The target is the DUF3039 domain-containing protein from Saccharopolyspora.

Target sequence: MPAESEEPEGCWAAFGYQNHVIPVGAVQAVGLCGVMADPADVGPRDGRPTCSVCSVEARSGDHRIVPFPSNE

Starting minibinder: NRKRISVRRVIRILDDMKDAIGDEFGDDGKALKNLVRDHRDSFEFLSKKGLIDDRARKEVNRLLRVLRHFRDGTSDRRLRRIIRRRMRRLRRLM

The predicted pose of the binder on its target:
Amino acid sequence: MPAESEEPEGCWAAFGYQNHVIPVGAVQAVGLCGVMADPADVGPRDGRPTCSVCSVEARSGDHRIVPFPSNE
Amino acid sequence: NRKRISVRRVIRILDDMKDAIGDEFGDDGKALKNLVRDHRDSFEFLSKKGLIDDRARKEVNRLLRVLRHFRDGTSDRRLRRIIRRRMRRLRRLM
Repeated sequence: MPAESEEPEGCWAAFGYQNHVIPVGAVQAVGLCGVMADPADVGPRDGRPTCSVCSVEARSGDHRIVPFPSNE
Repeated sequence: NRKRISVRRVIRILDDMKDAIGDEFGDDGKALKNLVRDHRDSFEFLSKKGLIDDRARKEVNRLLRVLRHFRDGTSDRRLRRIIRRRMRRLRRLM
């Protein structure tokens, strides 16, 4: 059944000193640049600088950018 | 005997790199310092969680790839030299 999406999904998320791209559905909060964070400290994109490495990695890996997950 | 990655030494290299960048390279320097600070804190987080074996080696390899991308995207020769020297020191820990 090869009908599932093959493209990884990512979302912009704020943690540390920058806004990063994290994979949607991943068990660990890890930016595409490799920066790890406690999931409790990760929030939606805000006014921090944009991590250019995450931008490049998302583009290189063909990540589809989706909205930050919300349970509201 | 397989050598363990010293997270403390990784953090020291990153702190030295932040200091070497200082305030001299404008927006490129600021961007690189943010990257360095984020990775430094990530390694400190790994140390606190006790997940330092194969994960630390994986994360140093990621850091090296990230630094290579930044080095290659930066036109200032002094900044490229700072990055290159720190990449060499990180590789020696492997």

All structures and binding outcomes here come from prediction, and none has been measured.

## Round 1: His39Gln

His39Gln, in binder helix 2, sharply reduces predicted binding. In the starting design, His39 hydrogen bonds to the backbone of target Cys33 and lies against Gly34 and Val35 in the same loop. With glutamine, the binder cannot be placed reliably on the target. Glutamine can also donate a hydrogen bond, so the fit of the flat ring against the loop may be what matters. The starting design remains the template for the next round.

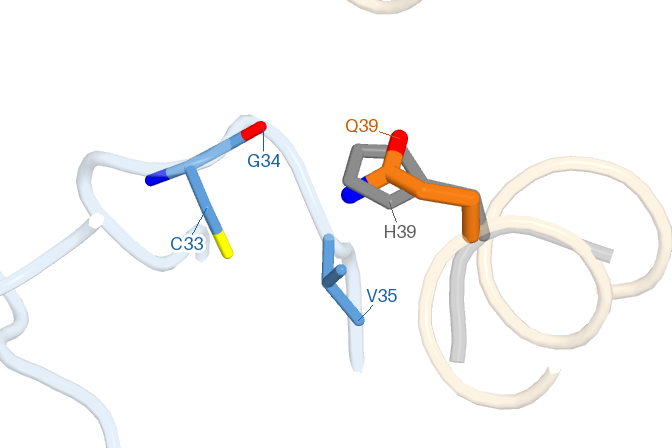
His39Gln laid onto the earlier design's pose, with the old side chain in gray, the new one in orange and target Cys33, Gly34 and Val35 in blue. Dashes in these pictures mark polar contacts in a single prediction; only those that persist from model to model count as bonds in the text.

## Round 2: Phe45Leu

With Phe45Leu, further along helix 2, predicted binding is improved. Phenylalanine rests on target Met36 and Asp38, whereas leucine rests on Met36 and Ala37. Elsewhere on the binder, Ser42 gains packing against target Met36 and Arg55 loses it. The smaller side chain, now with only nonpolar partners, may let the helix settle more comfortably on this loop. This variant becomes the template.

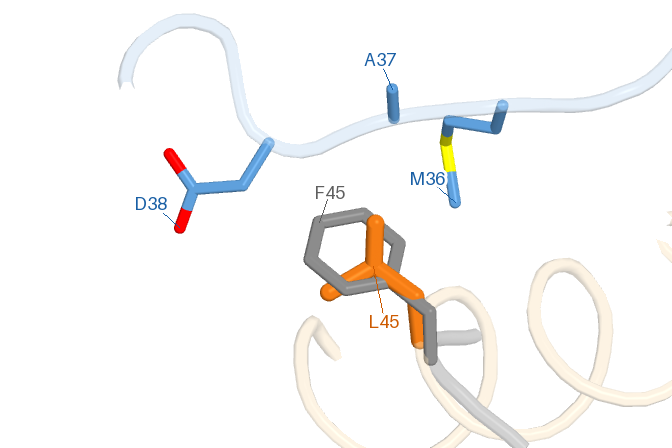
Phe45Leu beside target Met36, Ala37 and Asp38.

## Round 3: Arg37Trp

Predicted binding is greatly reduced by Arg37Trp in helix 2. Both the old and new side chains lie against target Tyr17, so the contacts do not explain the drop. One possibility is that a broad, rigid ring adapts poorly to this loop tyrosine. The template keeps Arg37.

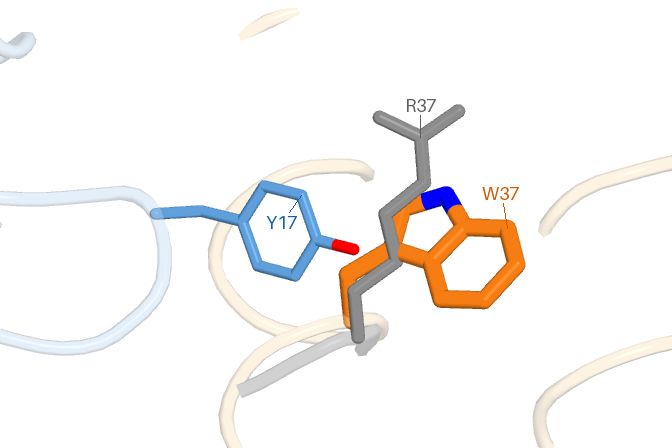
Arg37Trp next to target Tyr17.

## Round 4: Arg55Lys

The helix 3 replacement Arg55Lys reduces predicted binding. In the template, Arg55 only grazes target Gln28, Val30 and Met36, and lysine keeps just the faint contact with Met36. The positive charge is preserved, and such marginal contacts offer no clear reason for the loss. Lysine is not carried forward.

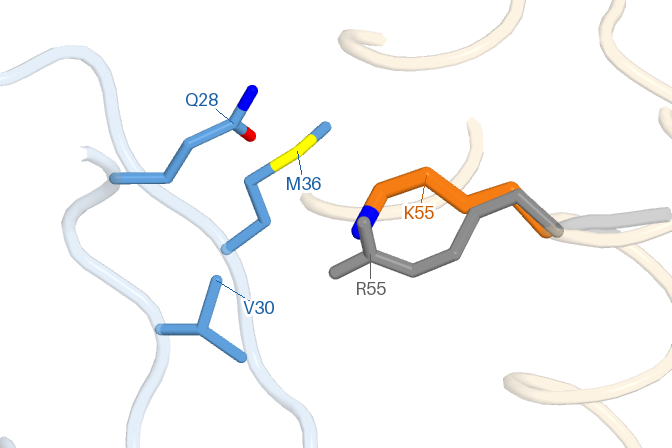
Arg55Lys with target Gln28, Val30 and Met36.

## Round 5: Ser42Asp

Ser42Asp, in helix 2, brings a large reduction in predicted binding. Ser42 sits against target Val35 and Met36 and hydrogen bonds to the Met36 backbone, while the aspartate variant has no dependable bound arrangement. A site so close to the target's main chain probably has little room for a larger group, and burying a charge there would add to the cost. Serine stays.

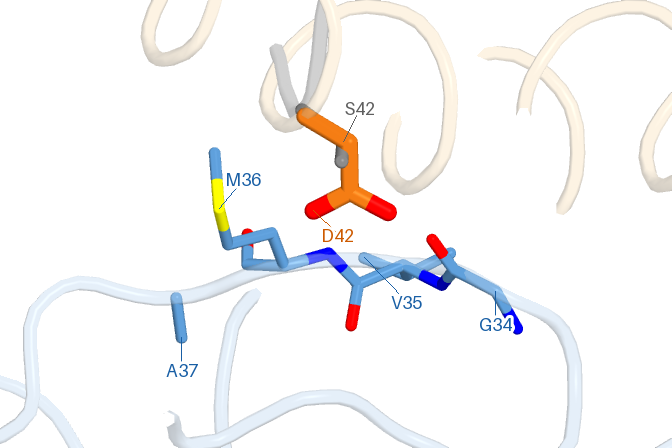
Ser42Asp overlaid on the earlier design's pose, with target Gly34, Val35, Met36 and Ala37.

## Round 6: Leu45Ile

Predicted binding is reduced when Leu45Ile is made in helix 2. Isoleucine meets the same target residues as leucine, Met36 and Ala37, so the difference is not one of partners. The side chains are equal in size, but isoleucine branches nearer the backbone, which may suit the helix or this surface less well. The template retains Leu45.

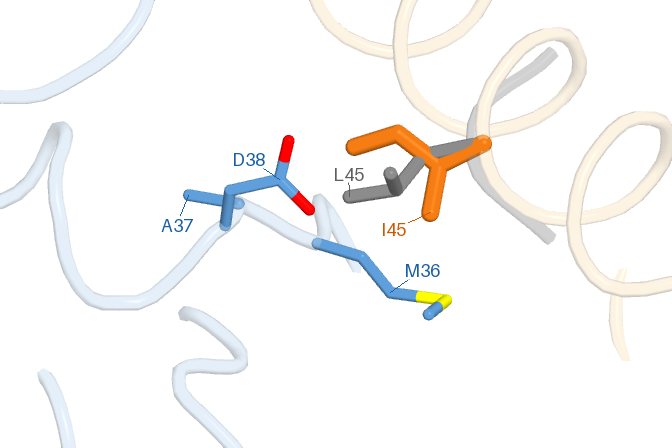
Leu45Ile near target Met36, Ala37 and Asp38.

## Round 7: Ser42Val

With Ser42Val in helix 2, predicted binding is strongly reduced. Valine lacks the hydroxyl that serine offers to the backbone of target Met36, and the prediction settles on no convincing complex. Since a nonpolar replacement fares poorly just as a charged one does, the site appears to need a very small side chain that can donate a hydrogen bond. Ser42 is kept.

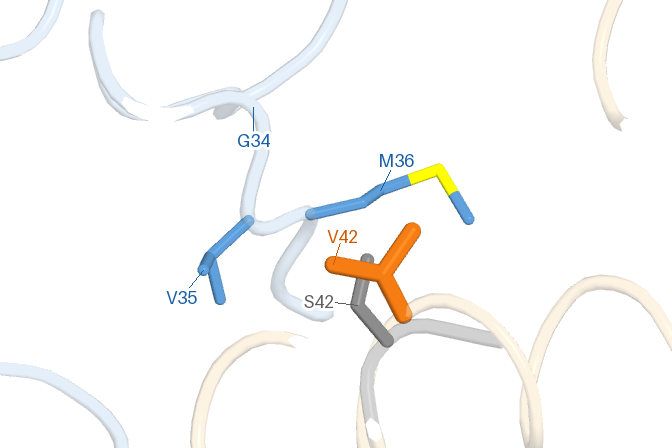
Ser42Val placed on the earlier design's pose, alongside target Gly34, Val35 and Met36.

## Round 8: Arg37Asp

Arg37Asp, in helix 2, reduces predicted binding by a wide margin. Arginine lies along target Tyr17, but with aspartate the binder's position becomes uncertain. Aspartate reverses the charge and has very little hydrocarbon to lay against an aromatic ring, and the loss of that surface is a plausible cause. The template is unaltered.

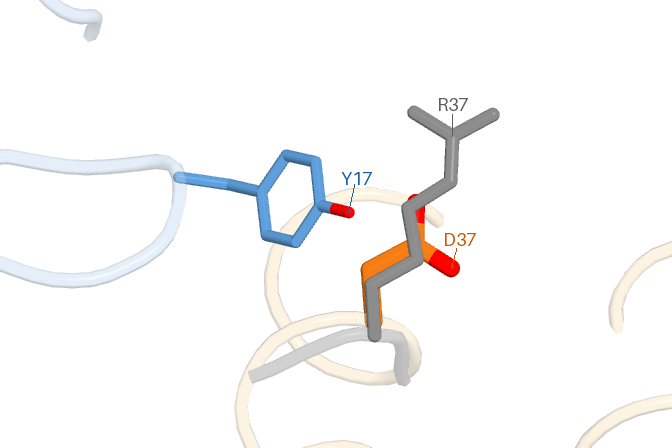
Arg37Asp shown with target Tyr17.

## Round 9: Asn34Ser

A steep reduction in predicted binding follows Asn34Ser in helix 2. Asn34 contacts both Tyr17 and Gln18 of the target, whereas the shorter serine reaches only Gln18. The salt bridge between binder Arg65 and target Glu57 also disappears. Either loss could contribute, and the second suggests that the effect spreads to helix 3. Asn34 remains in the template.

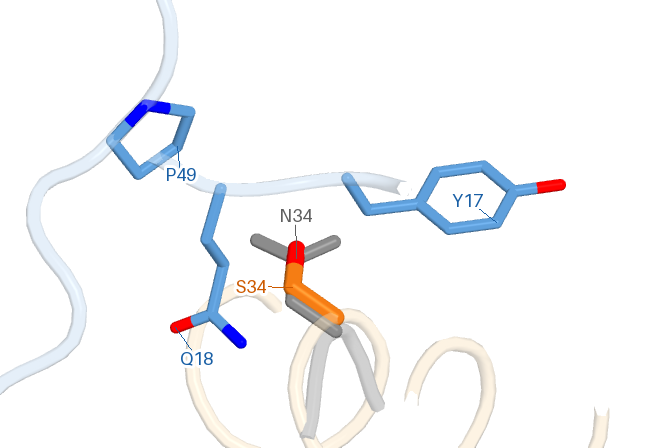
Asn34Ser among target Tyr17, Gln18 and Pro49.

## Round 10: Arg37Tyr

Arg37Tyr, in helix 2, leaves predicted binding much reduced. The new tyrosine touches target Tyr17 as arginine does, so no missing contact accounts for the result. Taken with the tryptophan variant, this suggests that the site accommodates aromatic rings poorly, even though the partner is itself aromatic. Arginine is retained.

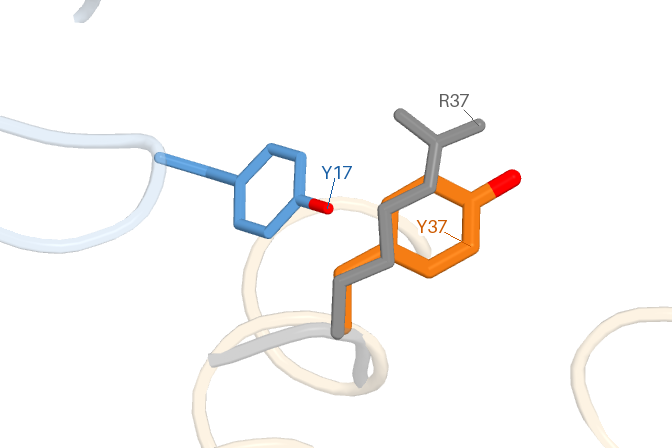
Arg37Tyr alongside target Tyr17.

## Round 11: Asn34Ile

Predicted binding is reduced with Asn34Ile in helix 2. Like serine, isoleucine keeps the contact with target Gln18 and gives up Tyr17. A salt bridge appears between binder Lys49 and target Asp38, but evidently does not make up the difference. The loss common to both replacements suggests that asparagine is useful because it spans Tyr17 and Gln18, and it stays in the template.

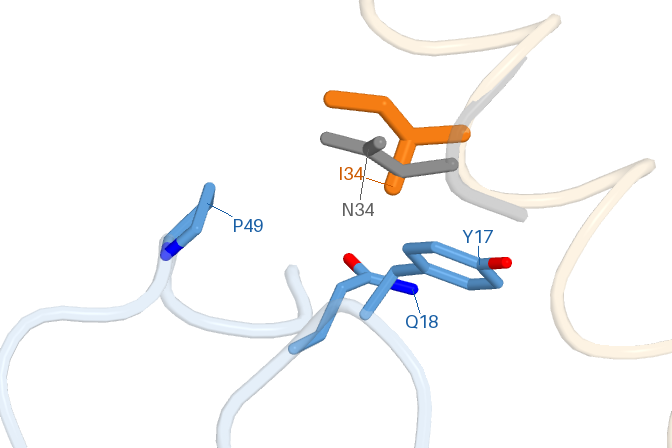
Asn34Ile with target Tyr17, Gln18 and Pro49.

## Round 12: Leu35His

After Leu35His in helix 2, predicted binding is essentially unchanged. Leucine only brushes target Gln18 and Val53. Histidine hydrogen bonds to Gln18 and fits against Gln18, Cys51 and Val53, while binder His69 gains a hydrogen bond to target Ser52 and contact with Val53. The added contacts bring no net benefit, perhaps because accommodating and desolvating the ring costs as much as they return. The replacement is not adopted.

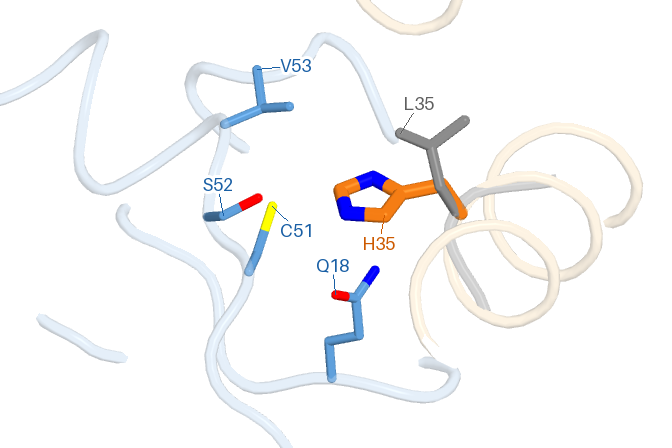
Leu35His amid target Gln18, Cys51, Ser52 and Val53.

## Round 13: Leu35Gln

Leu35Gln, at the same helix 2 position, improves predicted binding. Leucine's glancing contacts give way to a hydrogen bond with target Gln18, and binder His69 comes to rest on target Val53. Histidine also bonds to Gln18, so that bond alone is unlikely to be the whole explanation. The slimmer, more flexible glutamine may make it with less strain. This variant, which also carries Leu45, becomes the template.

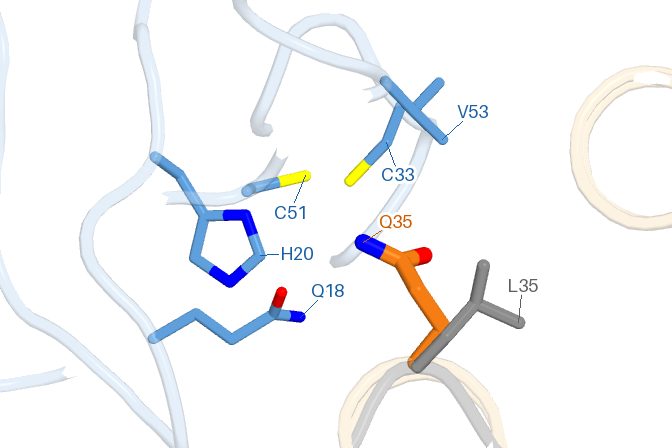
Leu35Gln with target Gln18, His20, Cys33, Cys51 and Val53.

## Round 14: Arg37Leu

Predicted binding stays about level with Arg37Leu in helix 2. Leucine takes over arginine's contact with target Tyr17, so a positive charge seems dispensable here. Across the variants at this position, the likeliest reading is that Tyr17 favors an aliphatic surface, which leucine and the stem of arginine supply better than aspartate or the aromatics. The template continues with Arg37.

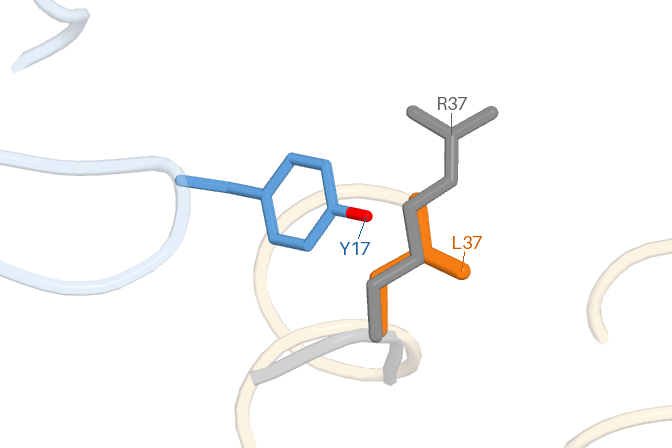
Arg37Leu beside target Tyr17.

## Round 15: Arg55Val

Arg55Val, in helix 3, makes little difference to predicted binding. Arginine's light contacts with target Gln28, Val30 and Met36 vanish, and valine forms no lasting ones of its own. Those contacts therefore seem to contribute little, which leaves the earlier reduction with lysine unexplained. Valine is not taken forward.

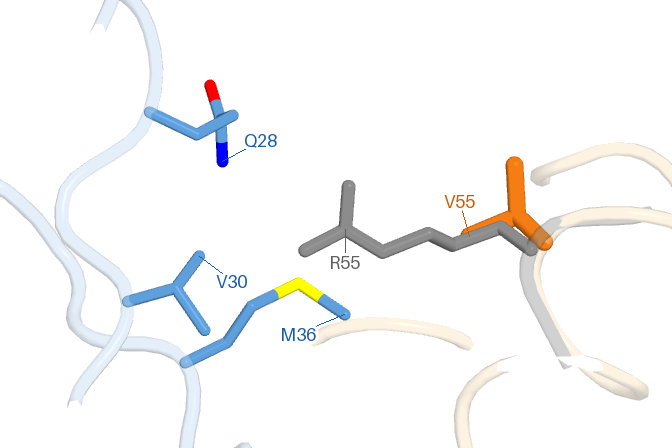
Arg55Val shown with target Gln28, Val30 and Met36.

## Round 16: Asp38His

With Asp38His in helix 2, predicted binding is severely reduced. Binder Asp38 nestles against target Gly16, Tyr17 and Val35, and hydrogen bonds to the Tyr17 backbone as well as to Gln18 and His20. The histidine variant yields no trustworthy placement on the target. A compact carboxylate can accept hydrogen bonds from several directions, an arrangement that the bulkier ring probably cannot reproduce. The template keeps its aspartate.

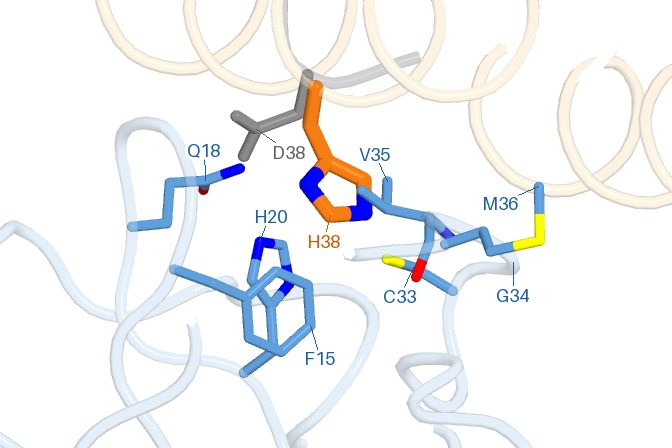
Asp38His superimposed on the earlier design's pose, with target residues including Phe15, Gln18, His20 and Val35.

## The resulting design

The best design overall is Leu35Gln/Phe45Leu, whose predicted binding is greatly improved over the start and whose interface is modelled with confidence.

Final sequence: NRKRISVRRVIRILDDMKDAIGDEFGDDGKALKNQVRDHRDSFELLSKKGLIDDRARKEVNRLLRVLRHFRDGTSDRRLRRIIRRRMRRLRRLM

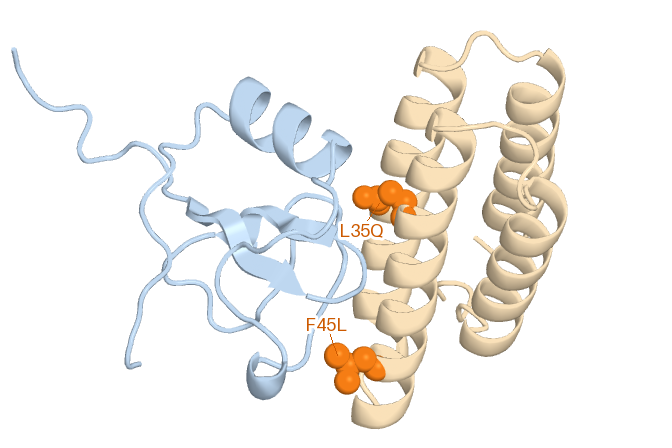
The whole final complex, with the target in pale blue, the binder in pale orange and the Leu35Gln/Phe45Leu side chains as orange spheres.

## What the target wants from a binder

The predictions favor a helix that lays closely fitted polar side chains against target Gly16 to His20 and the loop from Cys33 to Ala37. On binder helix 2, this means aspartate at 38 for the hydrogen bond network around Tyr17, Gln18 and His20, histidine at 39 against Gly34 and Val35, and a small serine at 42 bonded to the Met36 backbone. Histidine at 38, glutamine at 39 and aspartate or valine at 42 each carry a heavy predicted cost.

Around that center, the predictions prefer asparagine to serine or isoleucine at binder position 34, and glutamine at 35 as a partner for target Gln18. Position 37 does best with arginine or leucine against target Tyr17, and tryptophan, tyrosine and aspartate are to be avoided there. At 45, leucine is favored over both phenylalanine and isoleucine, joining binder Leu46 on target Met36.

Helix 3 completes the modelled interface. Binder Arg62 meets target Gly34, Arg65 pairs with target Glu57, His69 bonds to target Ser52, and Val66, His69 and Phe70 gather around target Val53, although no replacement tests these positions. Binder position 55 lies at the margin, where the predictions accept arginine or valine and disfavor lysine.